# Side-chain swaps in a minibinder against a LytTR family transcriptional regulator

The surface this binder covered on its target, a LytTR family transcriptional regulator, was made of beta strands and their connecting loops, with aromatic and aliphatic side chains lying among many charged ones.

Target sequence: MKINKYHQKDIKEDYVDIHYRELNPQISGLFEYLDAMNTVIGAKDQEQRIIHLSEIYYCEVVDRKCFAYLDHDVYELDFTLQGLLETYHANGLIRISKSMCVNVFKVLRMDVDFNMRMKLRLTNGETVLLNRSYKNAFMKYIRELTGRDES

Starting minibinder, 91 residues: MTAQERLEALAAEVLARVRGGEVVEVRATRPDDPDYVATQTFYFDDEGRLVAIYQDPDGDETETESDEPDPARYILRRLEALRATHPRLEI

Predicted structure:
């Protein structure tokens, strides 16, 4: 594995580029390590905890505050929804309505009901609605993230 | 009774009523702003899925559904978010 290291004082944030020909255990291990570094602070009552982004199923804005829904719990995030999405663009969070985003890695399948509403079934048995105005951006994000249209 | 215990009791009451076939609307209000009303509505649809609809004071809606094995926890999570921003919840 070739590794290039660059010290650049003028960059806005640290980053890692991973170029691979085929997924293998070594590359998957790097993904798992890097994904575990992506966390936010969630608040409930007087308690705070570190939330890994992989624990989040969806976020919803309630009264101008952003809430992350985990499997059994909900936490307030110190983010606007837009700020969250801009910060964690590559982590699979994508807007599905004016006030909601979903973790695409939690989506099992997508269905369309007779009213033309796209339903996103999640791995925890919940379903969220993809607003019609956000459908094209959502599908573009999926194609770019997965690379399926290129293979 | 603590605020959390009251919220858990509210979630249990909501579940009992929706299992009885009701559409249950939980109203979220603020004593210091009488024009501020938001709602969280719960019901079982014809396919047996638990539907939750949040409507903010401007009338904008979001919807989720669940067929998870713990519907009480699903209701509680949504009421916890609502309670965190609204001091009064009532059916």
């Amino acid at each position: 594995m070739k590794i290039n290291k660059y010290h650049q004082k003028d960059i806005k944030e640290d980053y890692v580029d991973i170029h691979y020909r085929e997924l293998n255990p070594q590359i998957s291990g790097l993904f798992e390590y890097l994904d575990a570094m992506n966390t936010v602070i969630g608040a409930k009552d007087q308690e705070q905890r570190i939330i890994h982004l992989s624990e989040i199923y969806y976020c919803e804005v309630v009264d101008r505050k952003c809430f992350a829904y985990l499997d059994h719990d909900v936490y307030e995030l110190d983010f606007t929804l837009q700020g969250l999405l801009e910060t964690y663009h590559a982590n699979g969070l994508i807007r599905i309505s004016k006030s909601m985003c979903v973790n695409v890695f939690k989506v099992l399948r997508m269905d369309v009901d007779f009213n033309m509403r796209m339903k996103l079934r999640l791995t925890n048995g919940e379903t969220v609605l993809l607003n019609r105005s956000y459908k094209n951006a959502f599908m573009k994000y999926i194609r770019e993230l997965t690379g399926r249209d290129e293979s | 009774m603590t605020a959390q215990e009251r919220l858990e009791a509210l979630a249990a009451e909501v579940l009992a009523r929706v299992r009885g076939g009701e559409v249950v609307e939980v109203r979220a209000t603020r004593p210091d702003d009488p024009d501020y009303v938001a709602t969280q509505t719960f019901y079982f649809d014809d396919e047996g899925r638990l539907v939750a609809i949040y409507q903010d004071p401007d009338g904008d809606e979001t919807e989720t559904e669940s067929d998870e094995p713990d519907p009480a926890r699903y209701i509680l999570r949504r009421l916890e978010a609502l309670r965190a921003t609204h001091p009064r919840l009532e059916i």

Every structure and binding outcome here came from computation, and none was measured. The starting binder met the target mainly through strand 4 and helix 2. Each step was compared with the baseline, meaning the best design up to that point.

## Step 1: T85V

The T85V variant was built from the starting design and was predicted to be the stronger binder. On helix 2, threonine had rested against the target's D63, K65 and F67, and valine kept the same neighbours. Trading a hydroxyl for a methyl probably suited the F67 ring, though contacts also shifted elsewhere, including binder T62 moving its hydrogen bond from target E60 to S99. T85V joined the baseline.

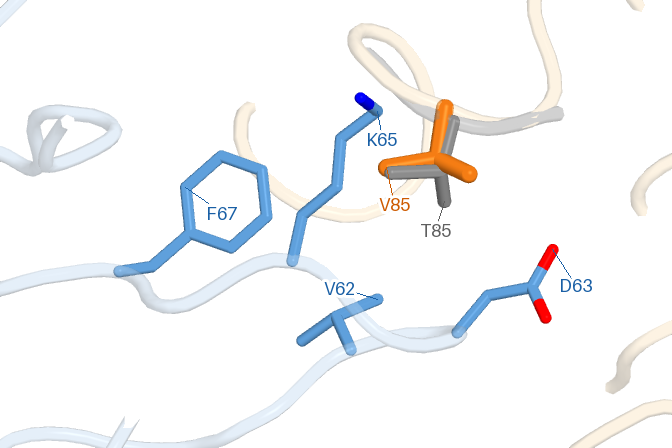
T85V, with the old side chain in gray, the new one in orange, and target V62, D63, K65 and F67 in blue. In every panel, a dashed line is a polar contact in that particular model; some don't hold up in repeat predictions, and the text doesn't count them.

## Step 2: R77K

For R77K, the model expected binding to rise. This helix 2 arginine had lain against target Y69, H72 and D73, formed a salt bridge with E126 and hydrogen-bonded to the L70 backbone. Lysine did all that and also reached the D71 backbone, suggesting that its compact amine fitted this loop better. The swap was kept, although binder E80 lost its salt bridge to target K44.

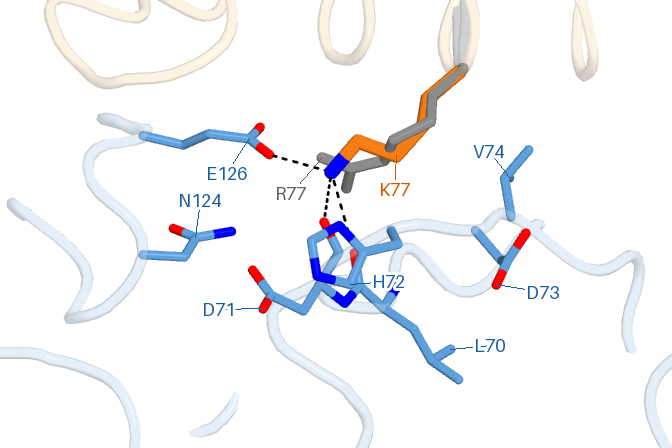
R77K beside target L70, D71, H72, D73 and E126.

## Step 3: Y74W

With Y74W applied, predicted binding stayed about flat. Tyrosine on helix 2 had leaned on target E126, and tryptophan did the same while adding a hydrogen bond to it. That bond may have been worth little more than the bonds to water it replaced. The baseline kept Y74.

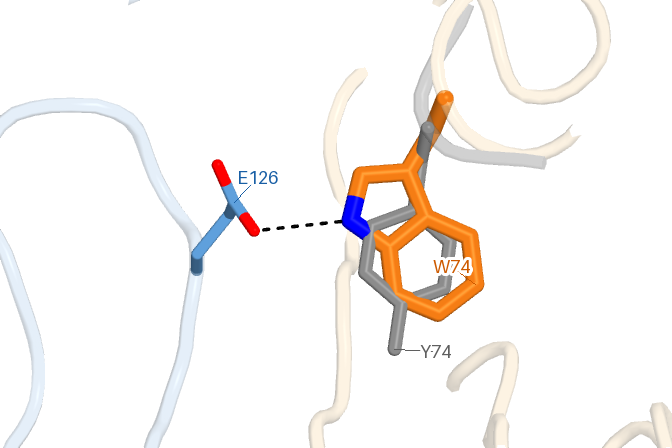
Y74W next to target E126.

## Step 4: K77S

As a result of K77S, computed affinity decreased. Serine touched only target V74, giving up the E126 salt bridge, the backbone hydrogen bonds and the packing along Y69, H72 and D73. It was presumably too short to stand in for lysine, and it had no charge to offer this acidic patch. Lysine stayed.

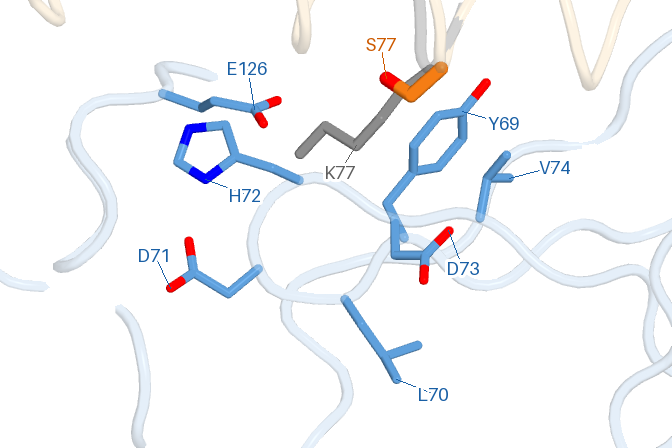
K77S with target Y69 through V74 and E126.

## Step 5: D60A/Y74R

Together, D60A/Y74R weakened modelled binding. Alanine on strand 4 removed the salt bridge to target K98 and only grazed S99. Arginine at binder position 74 gained a salt bridge to target E126 and hydrogen bonds to the D71 and N124 backbones. The lost K98 pairing may have outweighed those gains, or arginine may have sat poorly near the binder's own K77. Neither swap was tested alone, and both were dropped.

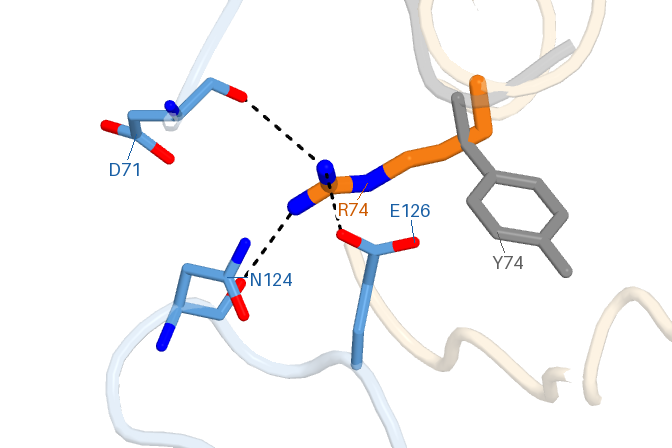
Y74R with target D71, N124 and E126.

## Step 6: T64L/E65I

Built from the baseline, T64L/E65I came out as the weaker binder in the prediction. On strand 4, leucine settled against target Y58 and V128, which threonine had only brushed. Isoleucine preserved the backbone hydrogen bond to target T127 but lost glutamate's salt bridge to K119. The added nonpolar contact apparently did not repay that loss, though either swap could have been responsible. Neither was kept.

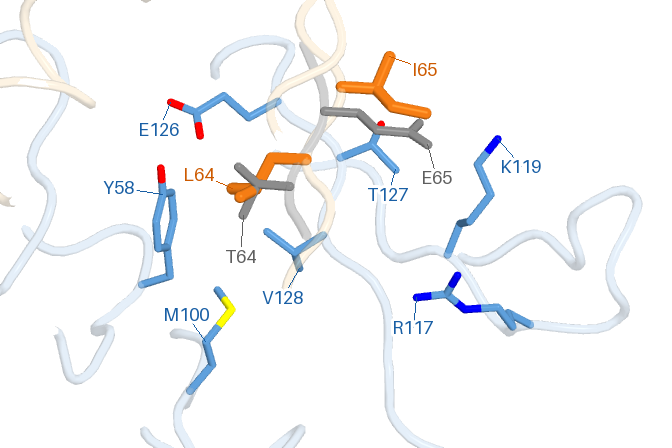
T64L/E65I facing target Y58, K119, T127 and V128.

## Step 7: Y74P/K77Y

For Y74P/K77Y, binding was expected to fall sharply. The variant could not be placed reliably on the target, so there were no new contacts to interpret. On general grounds, proline could have distorted helix 2, and tyrosine could not have reproduced lysine's salt bridge to target E126. The baseline was unchanged.

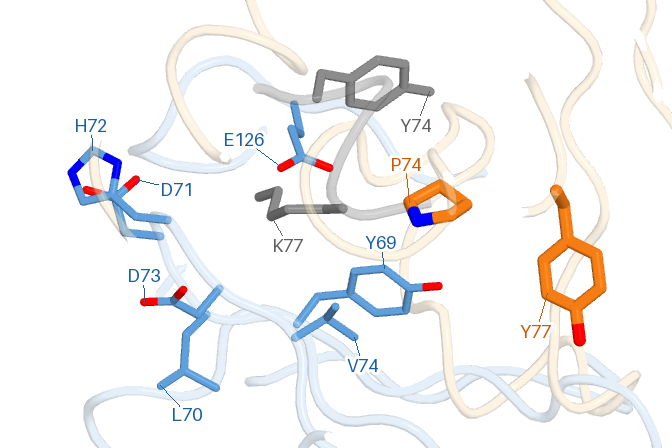
Y74P/K77Y laid onto the earlier design's pose, with target Y69 through V74 and E126.

## Step 8: K77I

When K77I was applied, predicted binding went down. Isoleucine still covered target Y69, H72 and D73 and added V74, but lysine's backbone hydrogen bonds and E126 salt bridge were gone. Binder R78 switched from target E60 to E126. Since the packing survived, the result suggested that the charged tip itself mattered, and K77 was retained.

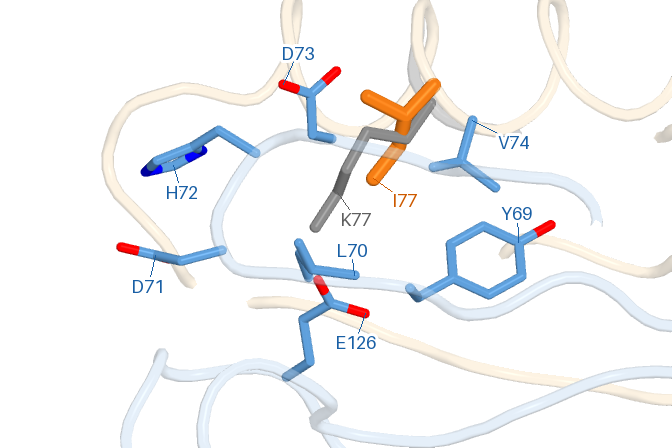
K77I among target Y69, H72, D73, V74 and E126.

## Step 9: E65Y/K77L

With E65Y/K77L, modelled affinity decreased. Tyrosine kept the backbone bond to target T127 and lay against T127 and L129, while leucine made the same contacts as isoleucine had at 77. The salt bridges to target K119 and E126 disappeared, as did the bonds to the L70 and D71 backbones and binder D60's pairing with target K98. Exchanging charge pairs for packing was the likely cost, and both swaps were discarded.

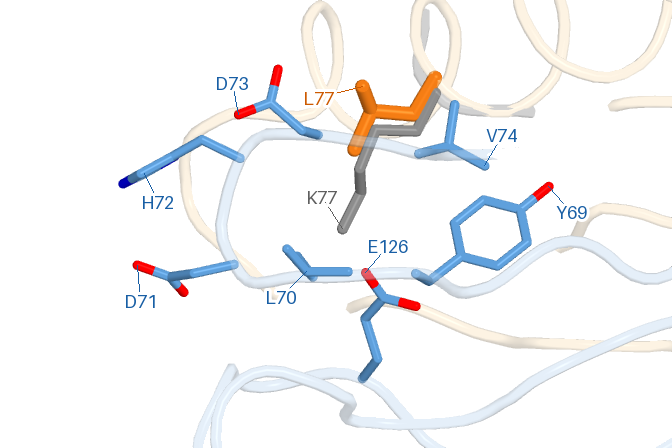
K77L against target Y69 through V74 and E126.

## Step 10: F44Y/A81V

F44Y/A81V strengthened predicted binding. Alanine on helix 2 had reached only target F67, whereas valine met V62, F67, Y69 and V74, apparently filling out this hydrophobic patch. Elsewhere, binder R78 gained a hydrogen bond to target Y69, binder E80 regained target K44, and binder Y36 let go of target D63.

Binder position 44, on strand 2, had no lasting target contact with either side chain. That made valine the likelier cause, but no variant separated the two. Both entered the baseline.

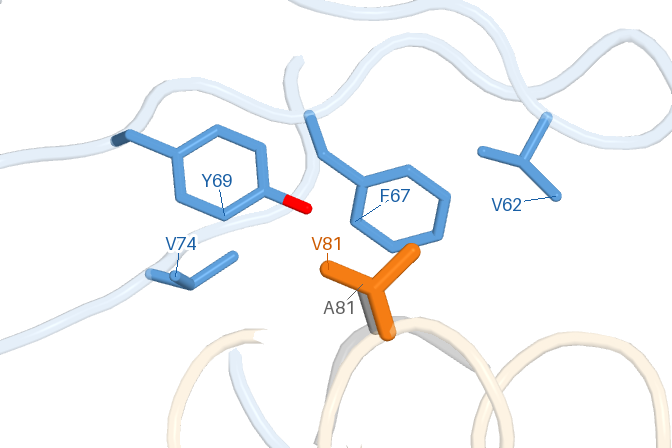
A81V with target V62, F67, Y69 and V74.

## Step 11: E68G/H86F

The E68G/H86F variant, made from that new baseline, was computed to bind more strongly. Both positions lay in binder loops. Glutamate had sat close to target E126, so glycine, which only skimmed N124 and G125, plausibly relieved a repulsion. Histidine had made glancing contact with target D63, and phenylalanine made equally little with V62, so the contacts did not explain any contribution from it. The pair was carried forward with the credit unresolved.

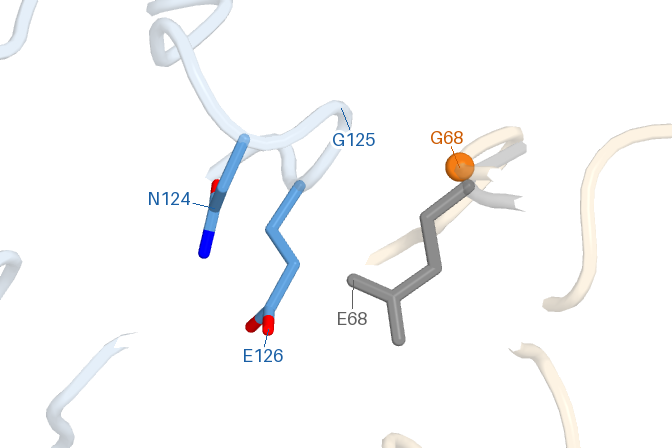
E68G near target N124, G125 and E126.

## Step 12: R78H

For R78H, the model expected binding to hold. Histidine on helix 2 kept arginine's hydrogen bond and packing with target Y69 but lost the salt bridge to E60. That charge pair therefore seemed to contribute little, as can happen when the cost of shedding water offsets the attraction. The baseline kept R78.

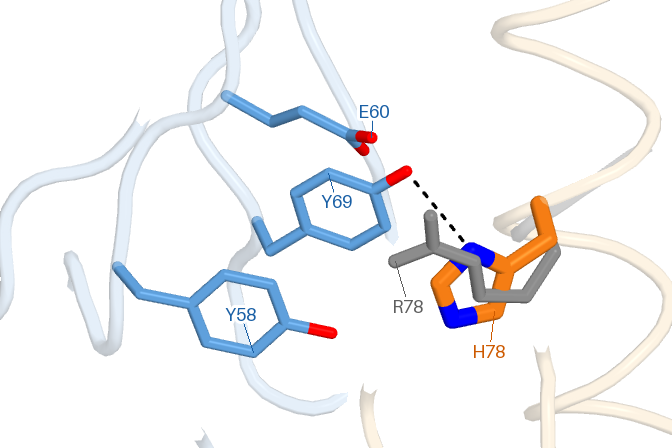
R78H with target Y58, E60 and Y69.

## Step 13: D67E

After D67E, predicted binding stayed roughly level. Either acid in this binder loop formed a salt bridge with target R121 and a backbone hydrogen bond with G125. The flexible arginine presumably accommodated the extra methylene. D67 remained.

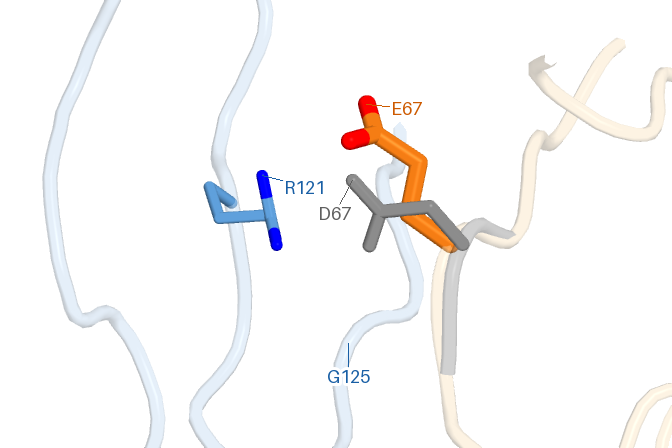
D67E beside target R121 and G125.

## Step 14: R30K/R78L

Following R30K/R78L, computed affinity held about steady. Lysine at binder loop position 30 preserved the salt bridge to target D63. Leucine still rested on target Y69 but lost the hydrogen bond to it and the E60 salt bridge. This fitted the idea that arginine's polar contacts at 78 were dispensable, although the swaps could have offset each other. Neither was adopted.

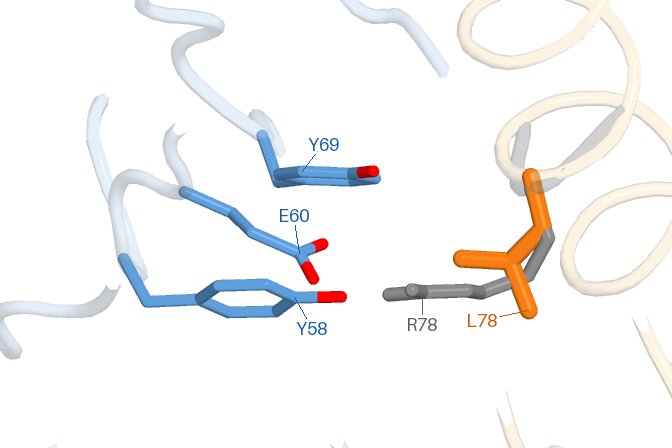
R78L facing target Y58, E60 and Y69.

## Step 15: R30S/R78W

R30S/R78W greatly weakened predicted binding. Serine lost the salt bridge to target D63 and found no stable partner. Tryptophan pressed against target Y58, E60 and Y69 without arginine's polar bonds, and binder K77 lost its hold on the target's L70 and D71 backbones. The missing charge at 30, a bulky ring nudging helix 2, or both could have been to blame. The pair was rejected.

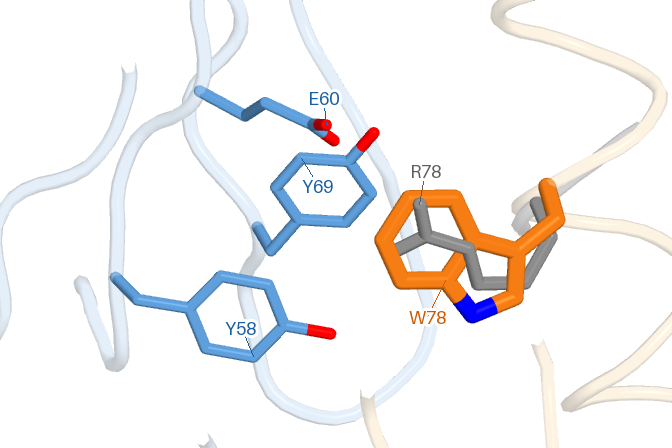
R78W alongside target Y58, E60 and Y69.

## The final design: F44Y/E68G/R77K/A81V/T85V/H86F

The best design was the baseline from step 11. It was predicted to bind far better than the start, and its interface was modelled with confidence.

Final sequence: MTAQERLEALAAEVLARVRGGEVVEVRATRPDDPDYVATQTFYYDDEGRLVAIYQDPDGDETETESDGPDPARYILKRLEVLRAVFPRLEI

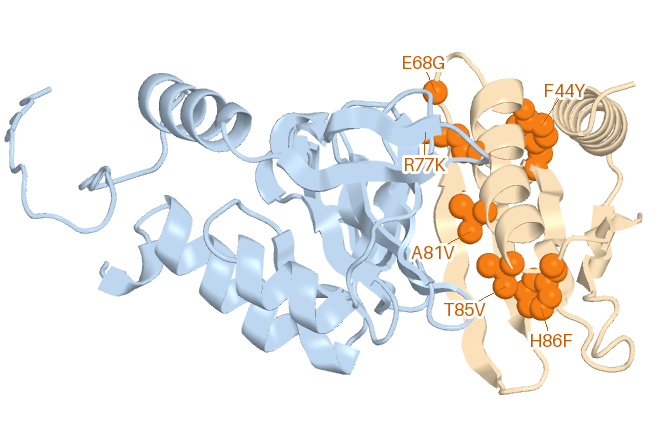
The whole final complex, with the target in pale blue, the binder in pale orange and side chains that differ from the start as orange spheres.

## What this target wanted from a binder

On helix 2, the predictions favored lysine at 77, where it could pair with target E126 and reach the L70 and D71 backbones. They also favored compact hydrophobic side chains over the patch around target V62 and F67: valine at 85, and valine at 81, which was tested only alongside F44Y.

Along strand 4 and the following loop, the favored designs kept backbone hydrogen bonds to target T127 and G125, with acids at binder 60, 63, 65 and 67 facing target K98, R117, K119 and R121. Either acid served at 67, and 63 was never varied. These designs also kept a positive residue at binder 30, opposite target D63. Binder 74 accepted tryptophan, and 78 accepted histidine or, alongside R30K, leucine.

The predictions argued most directly against an uncharged residue at binder 77. On the less certain evidence of paired swaps, they also disfavored removing the acids at 60 or 65, leaving an acid at 68 beside target E126, putting proline in helix 2, and combining serine at 30 with tryptophan at 78.